# Reshaping a nanobody against a plant 14-3-3 protein

A lone tryptophan, with two arginines about a helical turn away, marked the binding site on the 14-3-3-like protein GF14 iota isoform X1 from Camelina sativa. The structures and outcomes described here were computed from predicted interfaces, not measured.

Target sequence: MSSSGSDKERETFVYMTKLSEQAERYDEMVETMKKVARVNSELTVEERNRLSVGYKNVIRARRASWKIMSSIKQNEECKGNESNVKHIKGYRQKVEDELANICQDILKPH

Starting nanobody: QVQLQESGGGLVQAGGSLRLSCAASGSIDYIPSMGWYRQAPGKQREFVAISRKTGIDYAGSVKGRFTISRDNAKNTVYLQMNSLEPEDTAVYYCNVLAHVQFYWGQGTQVTVSA

The two are predicted to dock like this:
């Protein structure tokens, strides 16, 4: 990469991606790594691997949340707490919608 | 487990129209996204259209010619394809996100002759 204003901006985004990974802030990690891709259309092997790690963690977090909500829903169903079941369904759908938005980034053309 | 059944493909002359359908069945209580992808011979699978709660998106190559729609009561997504061109020839795949898992249909062939 040449040393230009665009290269310095890119270097900052790459560094911030590393910080967010170390801080386990994966939503920010993925968003910052997208900025790296926007500045330059080609990612290095290391950068592609880092983006992959970020997406895996963001997806894992939503799947974990979904499983927790499903377990809680089942317990409330067994208790007959219909109002709570409705609330849990709504919250679980919010998690499902977040996953749909995240995964669109992966499934659409780069 | 979710099963997808695609239909509506076939052979059509350039300038013609086709309507694809994909019905999702199984144990399903919410489908946050349904979409269409396609793969032409010797090419990678590419995005065509997607419908989510937050909106609808199209690939640039089909915008204005293709329309995605959903019937949530039937858990079915449609792709209305107008002004078809030979370069639209591909196997069209339905994609559904349900229970935080992706499901793919088996594909339906669309062939557009000159």
């Amino acid at each position: 990469m040449s040393s230009s204003g665009s290269d310095k901006e890119r270097e900052t985004f790459v560094y911030m991606t590393k910080l967010s990974e170390q801080a386990e802030r994966y939503d920010e990690m993925v968003e910052t790594m997208k900025k790296v891709a926007r500045v330059n259309s080609e990612l290095t092997v290391e950068e592609r691997n880092r983006l992959s790690v970020g997406y895996k963690n963001v997806i894992r977090a939503r799947r974990a949340s979904w499983k927790i909500m499903s377990s809680i829903k089942q317990n409330e169903e067994c208790k007959g707490n219909e109002s709570n079941v409705k609330h849990i369904k709504g919250y679980r759908q919010k998690v499902e919608d977040e996953l749909a938005n995240i995964c669109q980034d992966i499934l659409k053309p780069h | 487990q979710v099963q997808l059944q695609e239909s509506g493909g076939g052979l059509v002359q350039a300038g013609g129209s086709l309507r694809l359908s994909c019905a999702a069945s199984g144990s399903i209580d919410y489908i946050p996204s349904m979409g269409w992808y396609r793969q032409a011979p010797g090419k990678q699978r590419e995005f065509v259209a997607i419908s989510r709660k937050t909106g609808i998106d199209y690939a640039g190559s089909v915008k204005g010619r293709f329309t995605i729609s959903r019937d949530n009561a039937k858990n079915t997504v449609y792709l209305q394809m107008n002004s078809l061109e030979p370069e639209d020839t591909a196997v069209y795949y339905c994609n559904v996100l349900a229970h935080v898992q992706f499901y793919w249909g088996q594909g339906t062939q669309v062939t557009v002759s000159a």

Numbering runs sequentially along each chain, not by an antibody scheme. The binder's CDR3 loop began against target Trp66 and a hydrophobic strip running from Leu99 to Leu107, while CDR1 and CDR2 met mostly polar residues beside that strip. Each design added swaps to the parent, the best binder so far, and only improvements were carried forward.

1. Against the parent, serine in place of Lys53 and arginine in place of Val100 were predicted to leave a far poorer binder. Lys53 had rested on target Asp97, and Val100 on target Arg63, Trp66 and Leu99. Arginine may have been repelled by that Arg63, but no reliable complex emerged, and the two swaps could not be separated.

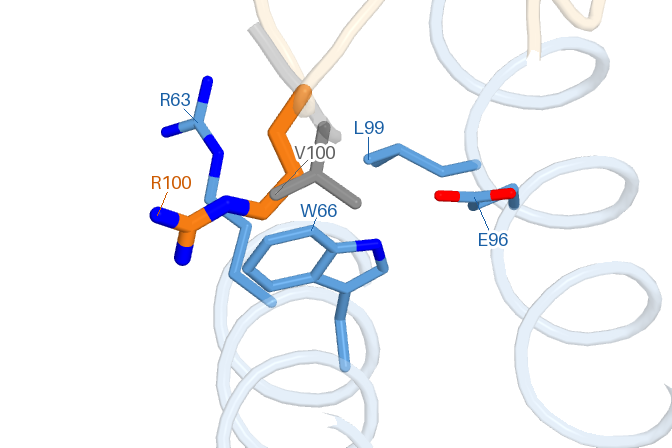
Arginine in place of Val100 near target Arg63, Trp66 and Leu99, with the old side chain gray, the new one orange and target residues blue. Dashes in these pictures mark polar contacts in a single prediction; a bond that most other predictions lack is treated as absent in the text.

2. For glutamine in place of Thr54, the model expected binding to hold. At this CDR2 position, both side chains hydrogen-bonded to target Asn101, so the longer amide apparently did the same job as the hydroxyl. In the framework, binder Arg45 reached target Pro109 while binder Phe47 left target Lys108.

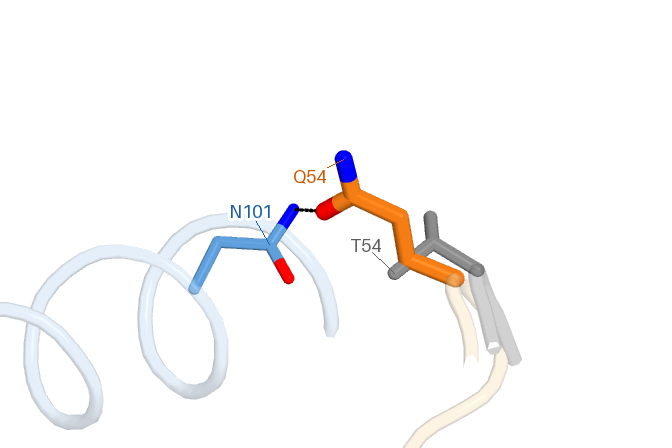
Glutamine in place of Thr54, beside target Asn101.

3. Tryptophan in place of Pro32, with tyrosine in place of Phe102, seemed to hurt predicted binding badly. Pro32 had lain against target Glu96, and Phe102 against target Cys103 and Leu107. The new binder could not be placed with confidence. Either extra bulk in CDR1 or a hydroxyl on the hydrophobic strip might have been responsible.

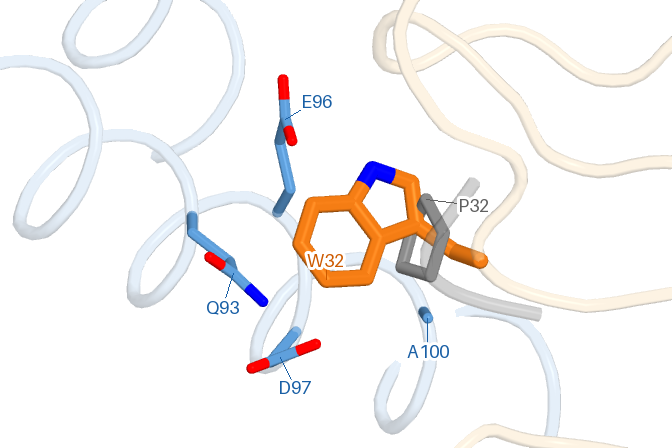
Tryptophan in place of Pro32, near target Glu96, Asp97 and Ala100.

4. Scoring leucine in place of Asn95 and tyrosine in place of Val100 suggested much poorer binding. Asn95 had only grazed target Leu107, whereas Val100 had nestled against target Trp66. With no dependable structure, the contacts could not show which CDR3 swap did the damage.

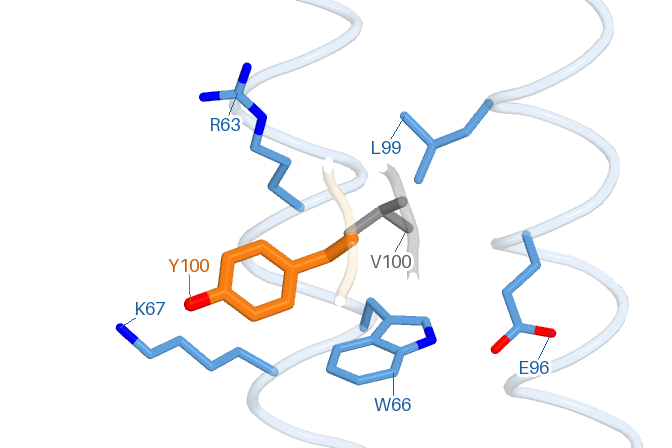
Tyrosine in place of Val100, near target Arg63, Trp66 and Leu99.

5. For phenylalanine in place of Tyr30 and threonine in place of Pro32, the computed call was far worse. Tyr30 had covered target Gln93, Glu96 and Asp97, hydrogen-bonding to the last. The swaps removed both its hydroxyl and the backbone restraint of the nearby proline. Either loss could have unsettled CDR1, though the new arrangement remained uncertain.

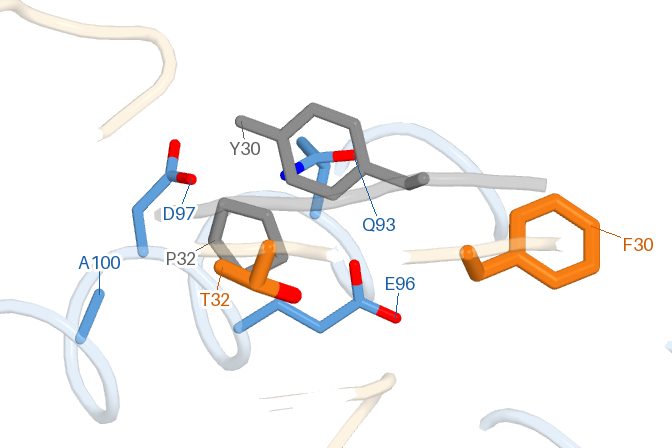
Phenylalanine in place of Tyr30 and threonine in place of Pro32, near target Gln93, Glu96 and Asp97.

6. The design with isoleucine in place of Leu97 bound about equally well, by prediction. Leucine had touched target Leu99 and Ala100, while its isomer touched target Ala100 and Cys103. Trading one hydrophobic neighbor for another seemed to bring no net benefit, and gains elsewhere came with lost CDR2 contacts.

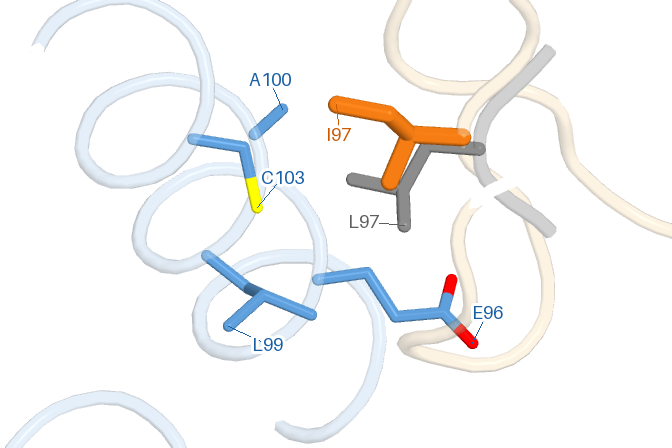
Isoleucine in place of Leu97, near target Leu99, Ala100 and Cys103.

7. Serine in place of Asp29 and proline in place of Ser33 were predicted to make a far poorer binder than the parent. Asp29 had formed a salt bridge with target Arg92, and Ser33 had brushed target Ala100. No trustworthy complex was found. Losing the charge may have mattered, or proline may have distorted the end of CDR1.

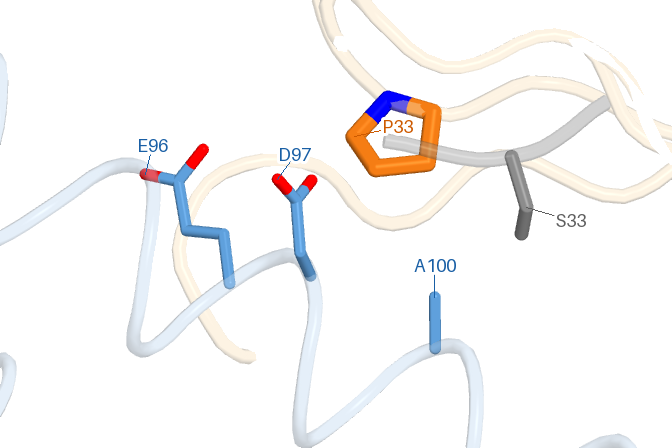
Proline in place of Ser33, near target Glu96, Asp97 and Ala100.

8. With glutamate in place of His99 and isoleucine in place of Val100, binding was expected to stay level. Glutamate leaned on target Trp66 as histidine had. Isoleucine kept valine's packing partners and its backbone hydrogen bond to target Arg63. A neutral pair, however, did not establish that each swap was neutral.

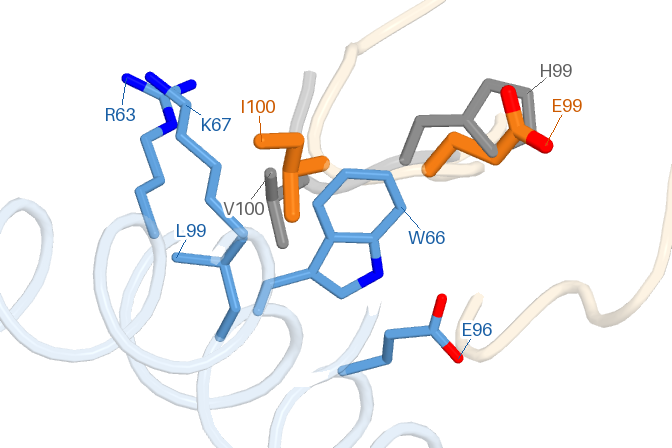
Glutamate in place of His99 and isoleucine in place of Val100, near target Arg63, Trp66 and Lys67.

9. Tyrosine in place of Ile50 seemed not to matter for modelled binding. Isoleucine had skimmed target Gln104, and the ring merely skimmed target Gln104 and Leu107. Added size without close packing apparently earned nothing, and the starting nanobody remained the parent.

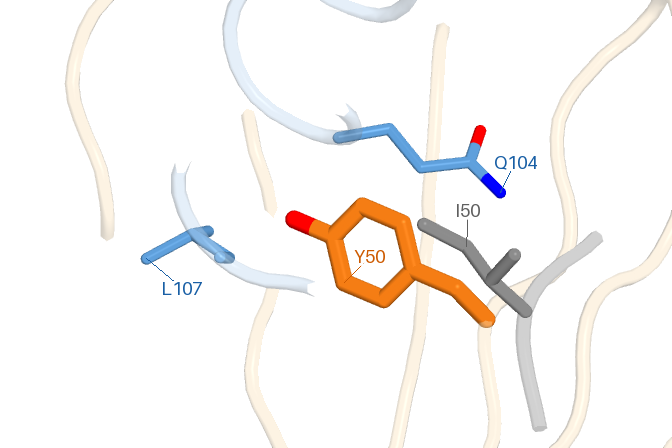
Tyrosine in place of Ile50, near target Gln104 and Leu107.

10. Scoring tyrosine in place of Val100 alone suggested essentially unchanged binding. The binder shifted, and the tyrosine lay against target Arg62, Trp66, Arg92, Val95 and Glu96, hydrogen-bonding to the target backbone. Losses, including binder Asp29's salt bridge, may have offset these gains. The collapse of design 4 therefore seemed to require leucine at binder position 95, alone or in combination.

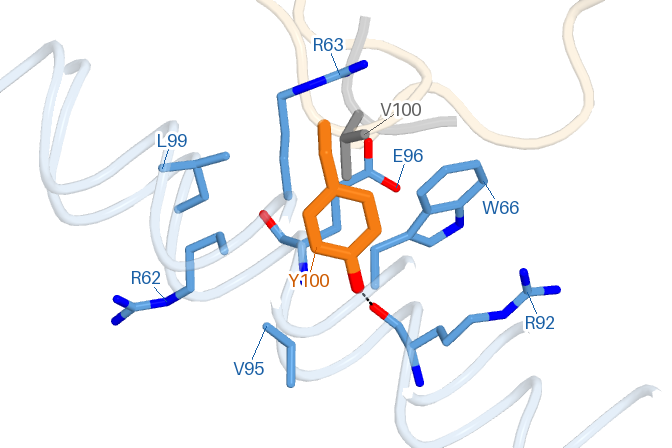
Tyrosine in place of Val100, among target Arg62, Trp66, Arg92 and Glu96.

11. For glutamate in place of both Asp57 and His99, the computed call was better, and this design became the parent. Asp57 had made a hydrogen bond to target Gln104 and a salt bridge to target Lys108, yet Glu57 only grazed the glutamine. Glu99 stayed on target Trp66, and binder Phe47 moved from target Lys108 to Gln104. These contacts did not readily explain the gain. Glu99 might have suited the basic residues around the tryptophan, but neither swap was tested alone.

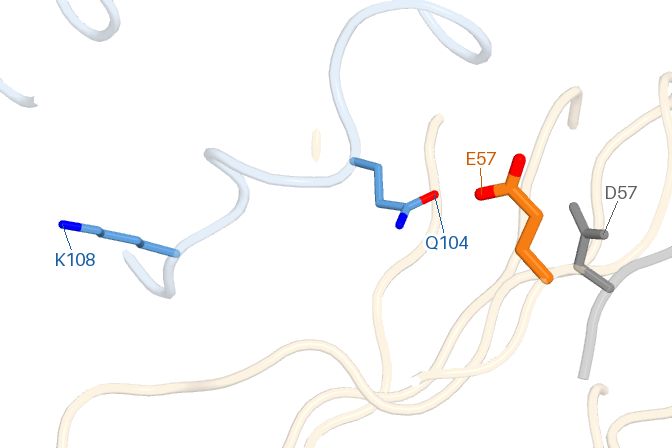
Glutamate in place of Asp57, near target Gln104 and Lys108.

12. The design with isoleucine in place of Val100 was predicted to bind less well than the new parent. Contacts with target Arg63, Trp66 and Leu99 persisted, although binder Phe47 lost target Gln104. The extra carbon may have fitted awkwardly, but the local contacts showed no clear cause.

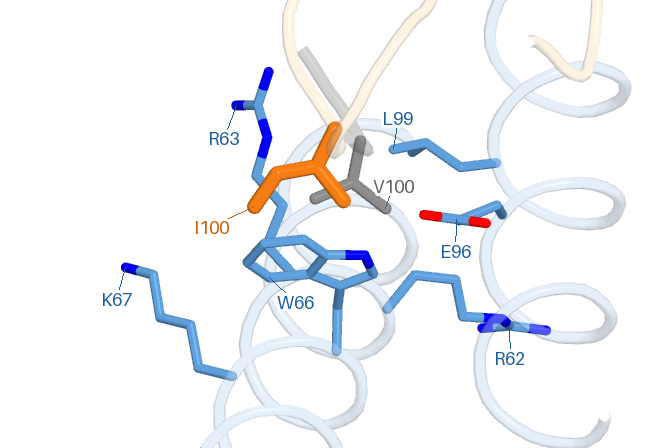
Isoleucine in place of Val100, near target Arg63, Trp66 and Leu99.

13. Against the parent, tyrosine in place of Val100 and tryptophan in place of Phe102 were predicted to leave a much poorer binder. Phe102 had spanned target Leu99, Cys103 and Leu107, and the new complex was too uncertain to interpret. Tyrosine alone had earlier shifted the binder, so two enlarged CDR3 residues may have been too much to accommodate.

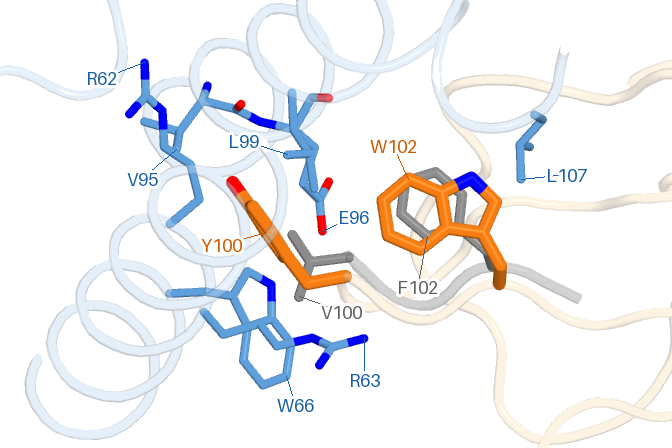
Tyrosine in place of Val100 and tryptophan in place of Phe102, near target Trp66, Leu99 and Leu107.

14. For arginine in place of Val100, the model expected binding to fall sharply. Arginine kept the backbone hydrogen bond and still touched target Arg63 and Trp66, but it left target Leu99 and brought its positive charge close to target Lys67. Repulsion and lost hydrophobic packing were the likely costs, and may also have contributed in design 1.

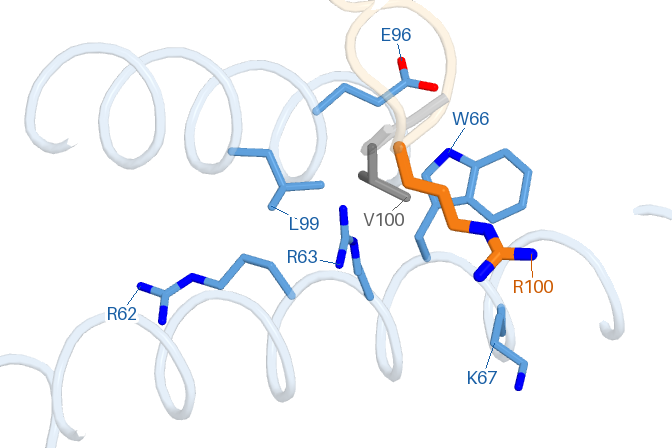
Arginine in place of Val100, near target Arg63, Trp66 and Lys67.

15. Asparagine in place of Pro32, with glutamate in place of Val100, seemed to hurt predicted binding severely. Pro32 had sat against target Glu96 and Ala100, and Val100 against target Trp66 and Leu99. Both swaps put polar groups where nonpolar ones had packed, a plausible penalty, but no credible structure was available to apportion blame.

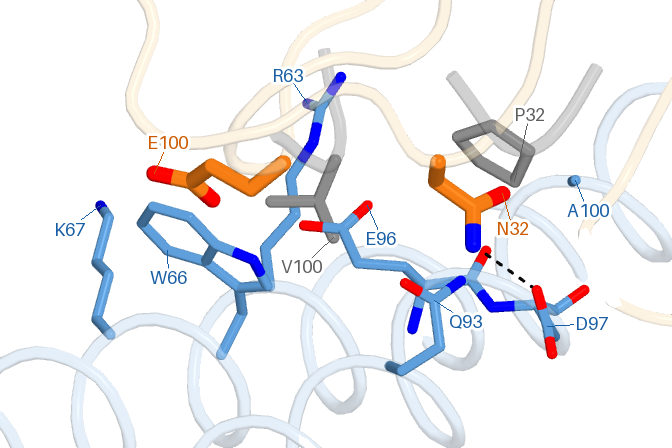
Asparagine in place of Pro32 and glutamate in place of Val100, near target Arg63, Trp66, Glu96 and Ala100.

16. Scoring phenylalanine in place of Leu97 suggested better binding, and the swap was kept. The ring reached target Leu99, Ala100 and Cys103 together, whereas leucine and isoleucine had each covered only part of that patch. This fuller hydrophobic coverage probably outweighed losses such as the hydrogen bond from binder Thr54 to target Asn101.

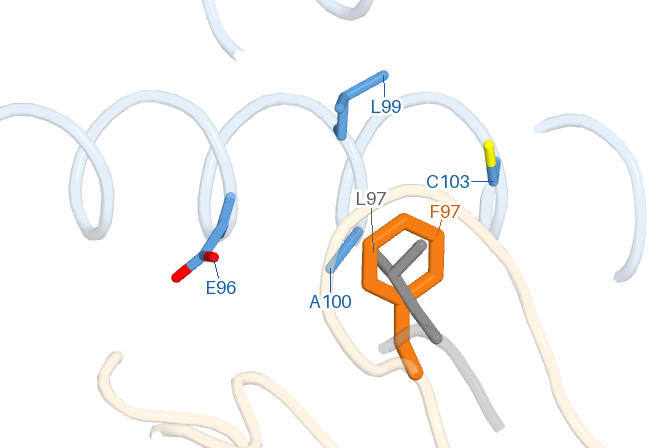
Phenylalanine in place of Leu97, near target Leu99, Ala100 and Cys103.

17. For arginine in place of Lys53, the computed call was no real difference. In this parent, lysine had scarcely reached target Asp97, while arginine formed a salt bridge with it. Pairing charges means stripping water from both, which may have cancelled the benefit. Lysine stayed.

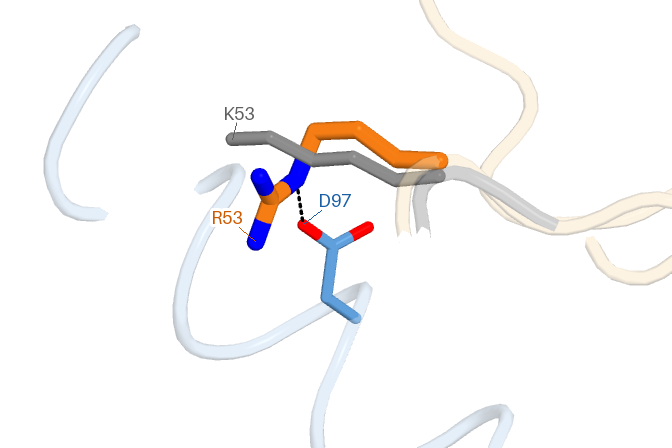
Arginine in place of Lys53, beside target Asp97.

18. The design with leucine in place of Ser33 bound better, according to the model, and was kept. Serine had hardly met target Ala100, but leucine settled against target Ala100 and Gln104, probably filling spare room along the helix. Binder Pro32 also gained contact with target Asp97, and binder Lys53 formed a salt bridge to that aspartate.

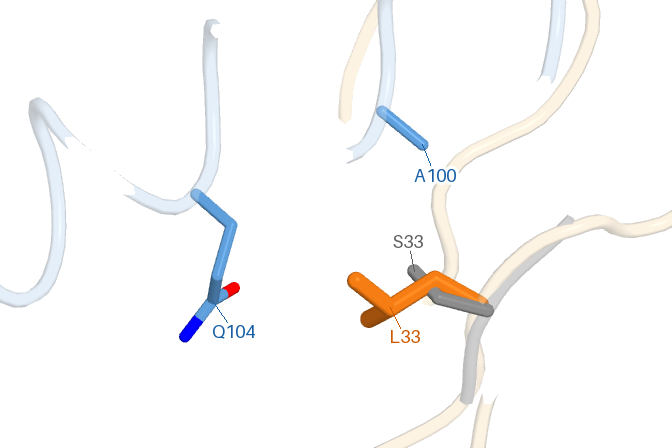
Leucine in place of Ser33, near target Ala100 and Gln104.

The best design overall carried Leu33, Glu57, Phe97 and Glu99. Its interface was modelled with confidence, and it was predicted to bind far better than the starting nanobody.

Final sequence: QVQLQESGGGLVQAGGSLRLSCAASGSIDYIPLMGWYRQAPGKQREFVAISRKTGIEYAGSVKGRFTISRDNAKNTVYLQMNSLEPEDTAVYYCNVFAEVQFYWGQGTQVTVSA

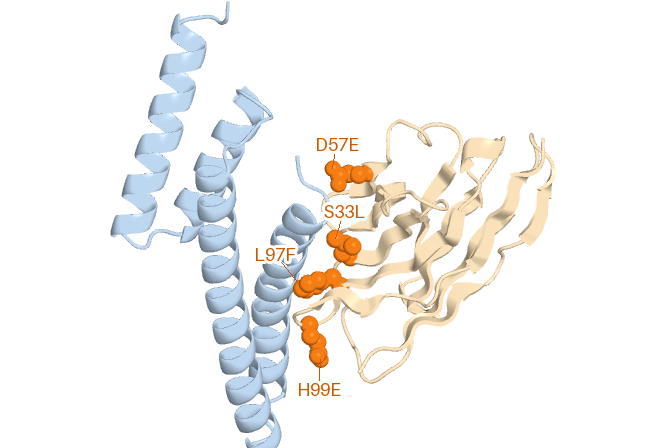
The whole final complex, with the target pale blue, the binder pale orange and the side chains that differ from the start as orange spheres.

The predictions favored fuller hydrophobic coverage around target Ala100, supplied by leucine at binder position 33 and phenylalanine at 97, with binder Phe102 continuing along the strip to target Leu107. Beside target Trp66, nothing tried surpassed the binder's compact Val100. Along the polar edge, binder Tyr30, Pro32 and Lys53 met target Asp97, and binder Arg52 hydrogen-bonded to target Asn101. The glutamates at binder positions 57 and 99 were supported only as a pair.

The predictions argued against isoleucine and especially arginine at binder position 100. They also disfavored every paired swap that replaced binder Pro32 or Phe102, as well as the pairs that introduced Pro33 or Leu95, although individual causes there remained unresolved.